Scientist: The target is the probable dihydroneopterin aldolase of Chlamydia muridarum: MYRLDVTNFRVWVSIGVSEQERYHKQPILVSVSLVFREEPKVCSTDEISDGICYAALVSLIEQTAANHPCALLERLAKVLLEKLEESLAQFVCKIDLRVSKERPPIPNLLSPVSFSISKEVP

The starting antibody Fv, numbered sequentially along each chain, is: VH: EVQLVQSGAEVKKPGASVKVSCKASGYDFARFRIHWVRQAPGQGLEWIGGILLVLGKLFYRRKFQGRVTMTADTSTSTVYMELSSLRSEDTAVYYCARNAVLILGFIYWGQGTLVTVSS VL: DVQVTQSPSSLSASVGDRVTITCRSSESILESDGYIDLSWYLHKPGKAPQLLIYEINTRASGVPDRFSGSGSGTDFTLTISSLQPEDFATYYCQQRSRYRYTFGQGTKVEIK

Colleague: All structures and binding outcomes here are computed, not measured.

Scientist: The first trial is heavy L102F + light S32Y + light T58V. Heavy L102 rests against target A56, L57 and L88, light S32 has a backbone hydrogen bond to target R75, and light T58 hydrogen-bonds to target Q63. Do the swaps leave predicted affinity intact?

Colleague: It actually increases, and this becomes the working design. The phenylalanine also reaches target I52 and L60, the tyrosine keeps the backbone bond, and the valine lies against Q63. Better nonpolar packing may help, but no single swap can take the credit.

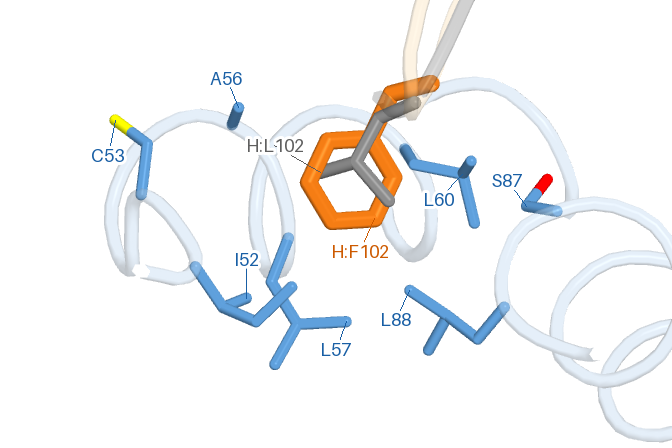
Heavy L102F, with the old side chain gray, the new one orange, and target residues including I52, L57, L60 and L88 blue. Dashes in these pictures mark polar contacts in a single prediction; the description keeps to bonds found in a majority of the models.

Scientist: Heavy G105, in CDR-H3, has no stable target contact. Would G105A bind weaker than the working design, or stronger?

Colleague: Probably neither; the predictions are roughly equal, so glycine stays. Alanine finds no lasting partner either, suggesting its methyl adds little.

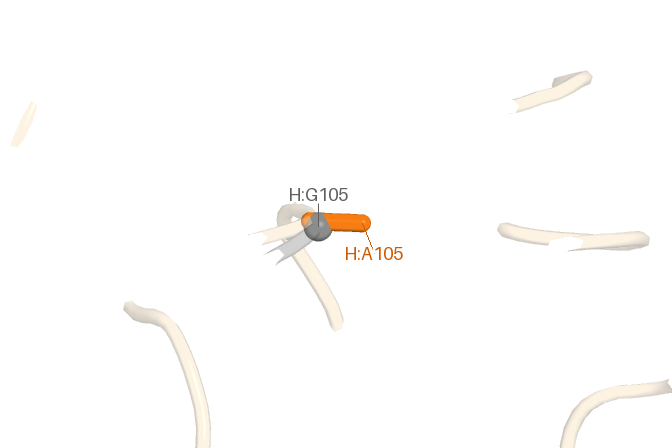
Heavy G105A, with no target residue near enough to draw.

Scientist: Heavy D28 forms a salt bridge with target K41, light N57 hydrogen-bonds to target N67, and light R96 pairs with target E86. What's the likely effect of heavy D28W + light N57H + light R96Y?

Colleague: A loss in predicted binding. Tryptophan lies against target K41, D50 and F91, histidine bonds to Q63 and N67, and tyrosine bonds to E86. These may not repay the lost salt bridges and heavy L104's lost packing, though the swaps cannot be judged separately.

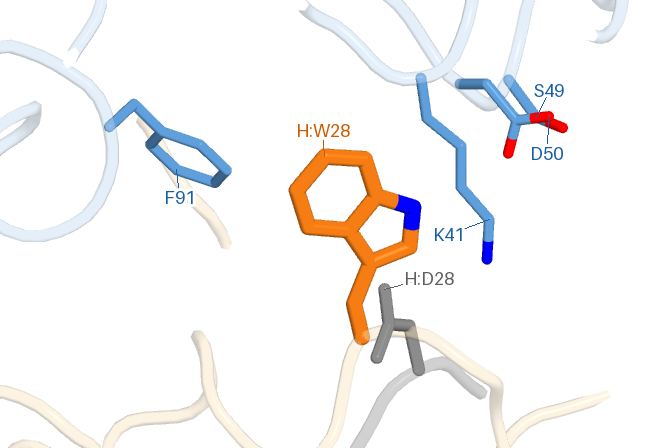
Heavy D28W beside target K41, S49, D50 and F91.

Scientist: Light R98, in CDR-L3, only grazes target E86. How does R98N stack up against the working design?

Colleague: Roughly level in predicted binding, so arginine remains. Asparagine is just as marginal against E86, which may be why little changes.

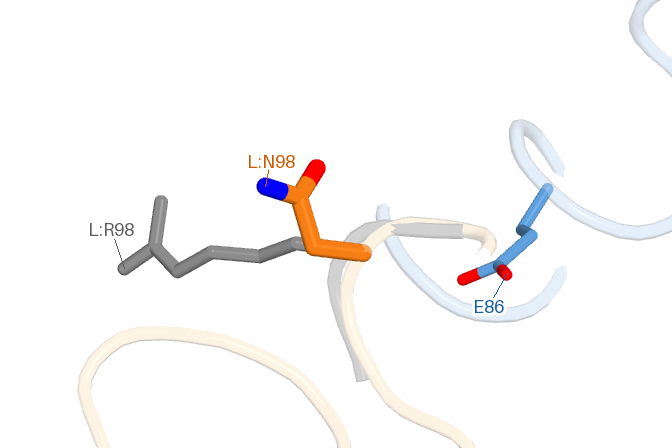
Light R98N beside target E86.

Scientist: Light D33, in CDR-L1, has a salt bridge to target K78. I'm curious whether D33Q leaves the target bound more firmly.

Colleague: No, less firmly, as modelled. Glutamine makes a backbone hydrogen bond to K78 but cannot pair with its charge, and light D37 loses its bridge to target K83. The acid seems to suit this lysine-bearing helix.

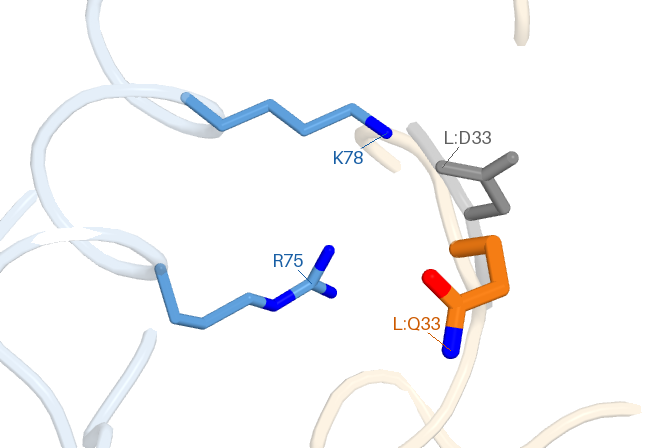
Light D33Q beside target R75 and K78.

Scientist: Light I36, in the same loop, brushes target H68. Is I36E expected to enhance affinity or reduce it?

Colleague: It is expected to reduce it. Glutamate gains a backbone hydrogen bond to H68, but the heavy chain loses polar links to target K41, Q90 and P122. The local contacts don't explain the drop.

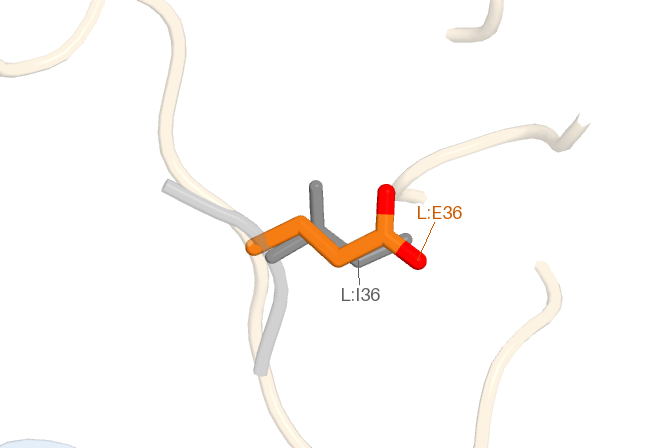
Light I36E, with no target residue within drawing range.

Scientist: Heavy F102 sits in the nonpolar patch around target L57, heavy L104 meets target E86 and S87, and light Y35 lies against target T64, H68, V79 and K83. Does heavy F102W + heavy L104H + light Y35T leave affinity intact?

Colleague: No, predicted affinity drops sharply. The modelled placement is too uncertain to read new contacts. Crowding or added polarity in CDR-H3, or removal of the light-chain ring, could each contribute.

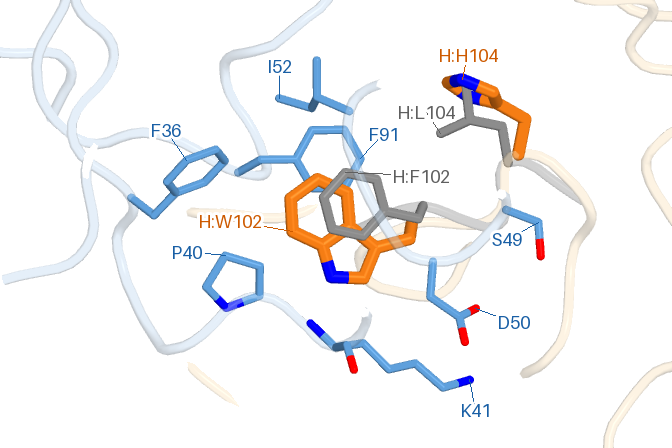
Heavy F102W + L104H, with the old binder overlaid on the new pose, near target F36, K41, I52 and F91.

Scientist: Light R96 has its salt bridge to target E86, but also sits near the positive target K83. Would R96N bind weaker or stronger?

Colleague: Stronger, the prediction says, and it joins the working design. Asparagine hardly reaches E86, but light Y35 now hydrogen-bonds there and meets target E82, while heavy L104 settles against K83. Relief of charge repulsion plausibly outweighs the lost bridge. Tyrosine also removes the charge, but it is bulkier and its trial includes other swaps.

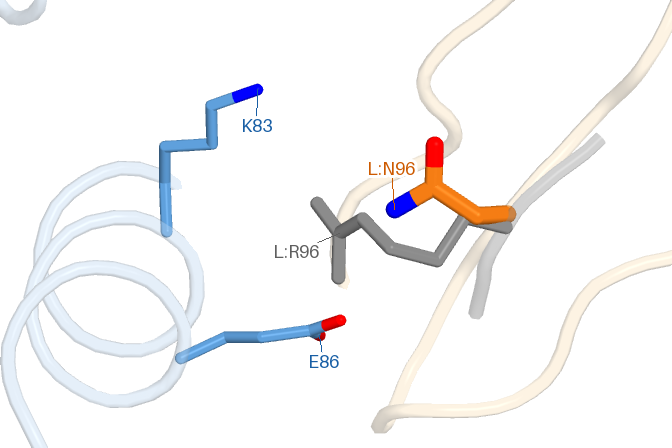
Light R96N beside target K83 and E86.

Scientist: Light G34, in CDR-L1, makes a backbone hydrogen bond to target R75. What's the likely effect of G34S?

Colleague: A slight gain in predicted binding, and the swap is carried forward. Serine hydrogen-bonds to target E82 instead. A small hydroxyl side chain probably suits that carboxylate without crowding the loop.

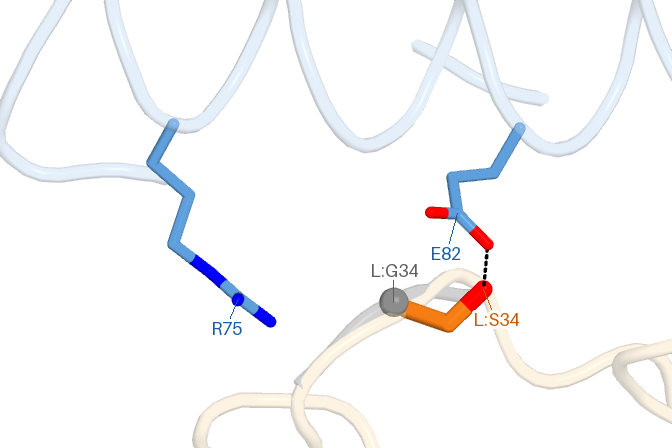
Light G34S beside target R75 and E82.

Scientist: Heavy R31 bonds to the target backbone at D50 and G51 and leans on F91. Heavy F32 skims target Q90, and light L30 touches target P69. How does heavy R31K + heavy F32S + light L30Y compare with the working design?

Colleague: Roughly level in the predictions, so it isn't adopted. Lysine keeps F91 and pairs with target E38, serine has no stable contact, and tyrosine keeps P69. Bridges to target K41 and K78 disappear, so gains and losses may cancel.

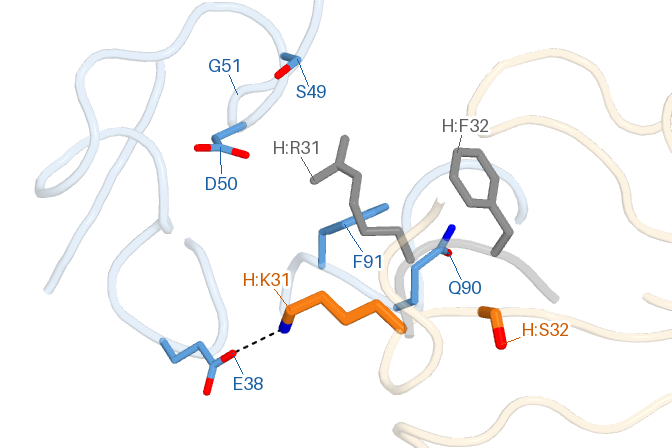
Heavy R31K + F32S near target E38, D50, G51, Q90 and F91.

Scientist: Heavy V101 touches target F91, and heavy L104 touches target K83 and E86. Light E55 pairs with K83 and has a backbone bond to target N67. I wonder whether heavy V101H + heavy L104K + light E55H holds the target more firmly.

Colleague: No, far less firmly by prediction, with no reliable binding geometry. Putting lysine beside K83 while removing its acidic partner could be costly, but the individual effects are unresolved.

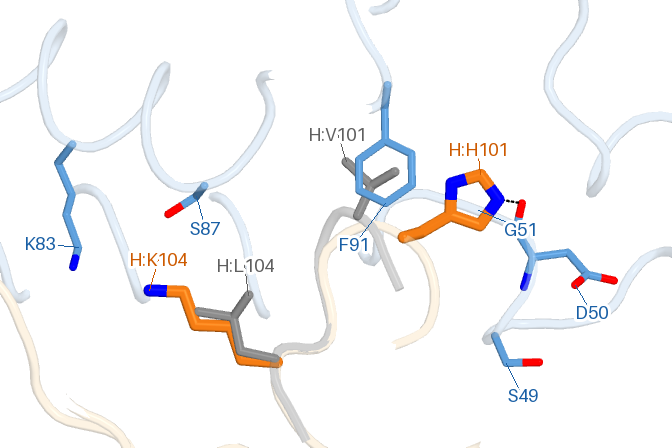
Heavy V101H + L104K, with the old binder overlaid on the new pose, near target D50, K83, S87 and F91.

Scientist: Light I29 contacts target N67 and H68, light Y32 has its backbone bond to target R75, and light Y101 scarcely reaches target E86. Is light I29W + Y32E + Y101N expected to enhance or reduce affinity?

Colleague: It is expected to reduce it slightly. Tryptophan spreads over target H68, P69, C70 and V79 and gains a backbone bond to R75, but neither other new residue holds a contact. Light L30 also leaves P69, so the added packing may be offset.

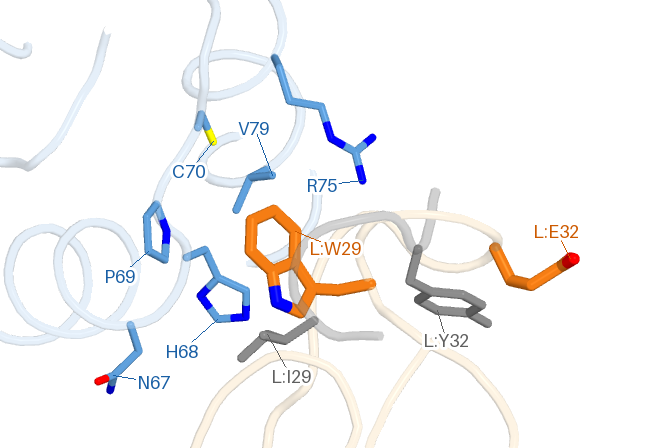
Light I29W + Y32E near target N67, H68, P69, C70, R75 and V79.

Scientist: Light E31 makes only glancing contact with target R75. Does E31Y leave affinity intact?

Colleague: No, computed affinity drops. Tyrosine gains a backbone hydrogen bond to R75, but packing on target P69 and K83 by light L30 and heavy L104, respectively, is lost. The acid may offer longer-range attraction to the arginine, or the ring may shift the loop.

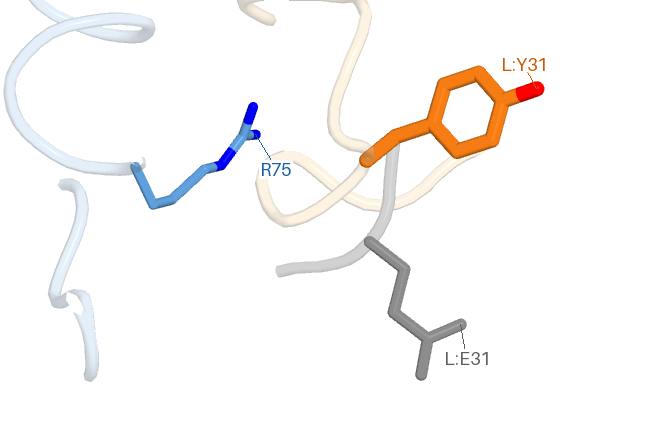
Light E31Y near target R75, with the old binder overlaid on the new pose.

Scientist: Heavy F32, in CDR-H1, is only just in contact with target Q90. Would F32N bind weaker or stronger?

Colleague: Probably neither; it is predicted about equal and isn't kept. Asparagine rests against Q90, and heavy F29 replaces heavy R31 against target F91. The ring at heavy 32 appears dispensable.

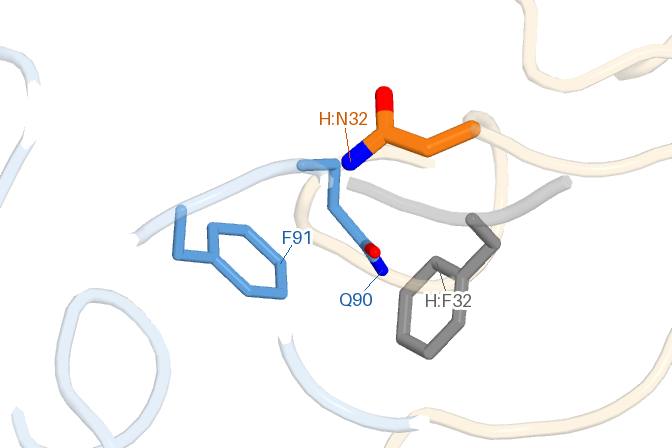
Heavy F32N beside target Q90 and F91.

Scientist: Light Y99, in CDR-L3, lies against target E86 and makes a backbone hydrogen bond to it. What's the likely effect of Y99H?

Colleague: A loss in predicted binding. Histidine keeps both interactions, so they don't explain it. Perhaps the smaller ring covers the surface less well.

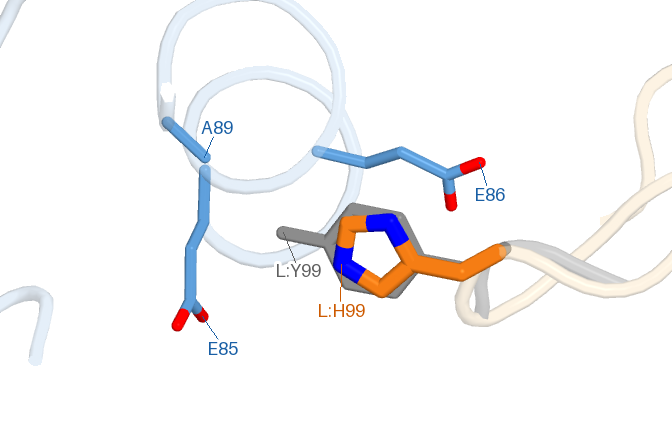
Light Y99H beside target E85, E86 and A89.

Scientist: Light Y32 meets target R75 through a backbone hydrogen bond. How does Y32D stack up against the working design?

Colleague: Behind it in predicted binding. Aspartate holds no contact, light D33 loses target K78, and light S34 loses target E82. Glutamate also fails to engage from here, suggesting an acid unsettles this part of the loop.

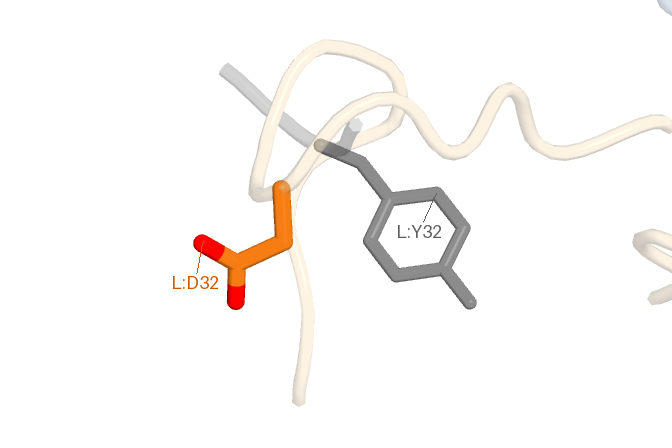
Light Y32D, with the old binder overlaid on the new pose and no target residue close enough to show.

Scientist: Heavy F102 nestles among target I52, A56, L57, L60 and L88. I'm curious whether reverting it, F102L, leaves the target bound more firmly.

Colleague: No, about as firmly, as modelled, and phenylalanine stays. Leucine loses I52 but keeps the rest, so either seems to cover the patch adequately. That cautions against crediting the first trial's gain to phenylalanine alone.

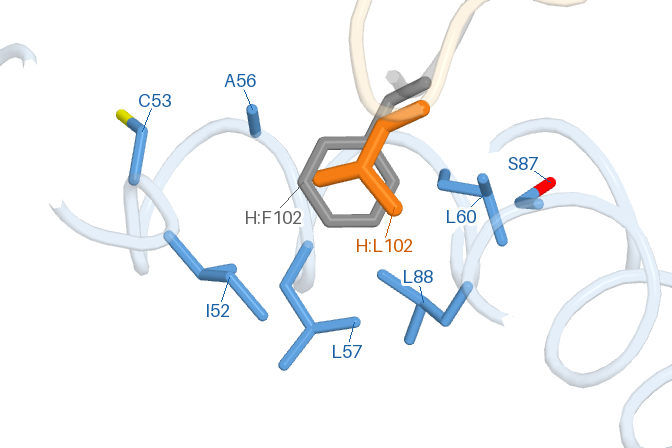
Heavy F102L among target I52, A56, L57, L60 and L88.

Scientist: Light L30 touches target P69, light E31 grazes target R75, and light S34 hydrogen-bonds to target E82. Is light L30D + E31D + S34M expected to enhance or reduce affinity?

Colleague: It is expected to reduce it. Light D31 gains a backbone bond to R75, but light D30 leaves P69 and methionine merely brushes R75 and E82. Light Y35 also loses target E82 and E86. Lost packing and hydrogen bonds probably share the blame.

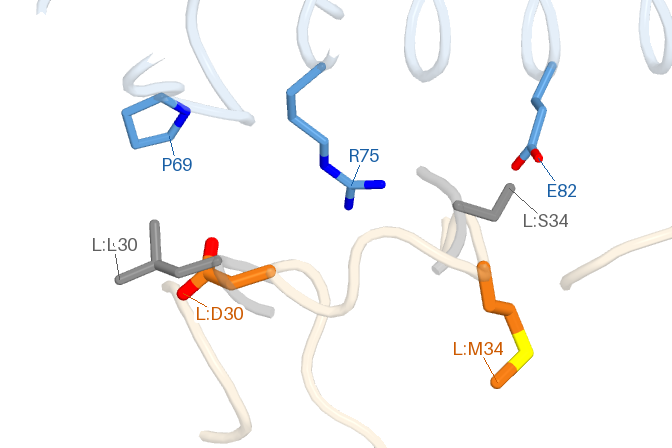
Light S34M + L30D near target P69, R75 and E82.

Scientist: Which design ranks highest overall?

Colleague: The one carrying heavy L102F and light S32Y + G34S + T58V + R96N, which is predicted to bind far better than the start: VH: EVQLVQSGAEVKKPGASVKVSCKASGYDFARFRIHWVRQAPGQGLEWIGGILLVLGKLFYRRKFQGRVTMTADTSTSTVYMELSSLRSEDTAVYYCARNAVFILGFIYWGQGTLVTVSS VL: DVQVTQSPSSLSASVGDRVTITCRSSESILEYDSYIDLSWYLHKPGKAPQLLIYEINVRASGVPDRFSGSGSGTDFTLTISSLQPEDFATYYCQQNSRYRYTFGQGTKVEIK

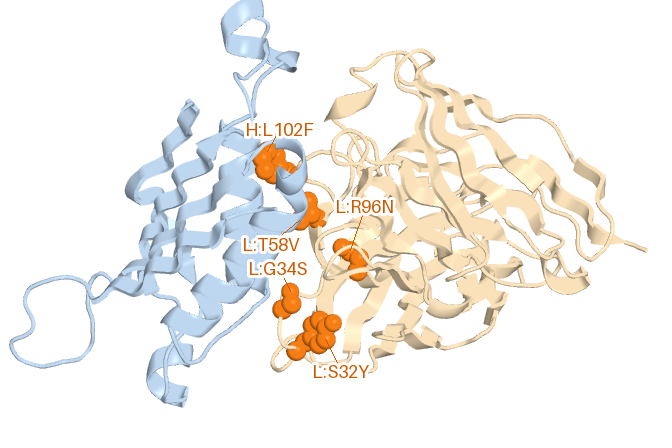
The whole final complex, with the target pale blue, the binder pale orange, and side chains that differ from the start as orange spheres.

Scientist: What does this target want from a binder?

Colleague: The predictions favor a nonpolar CDR-H3: phenylalanine or leucine at heavy 102 for the patch around target L57, L60 and L88, valine at heavy 101 against target F91, and leucine at heavy 104 against target K83 and E86.

On the light chain, they favor acids at 33, 37 and 55 facing target K78 and K83, a small hydrogen-bonding residue at 34 for target E82, tyrosines at 35 and 99 around target E86, and neutral asparagine at 96. Support for heavy 101 and 104 and light 35 and 55 comes only from contacts and combined swaps, and for light 37 from contacts alone. Heavy 32, heavy 105 and light 98 tolerate the swaps tried.

The predictions argue against acids at light 32 or 36, tyrosine at light 31, positive charge beside target K83, and making CDR-H3 bulkier and more polar while removing the light chain's partners for that lysine.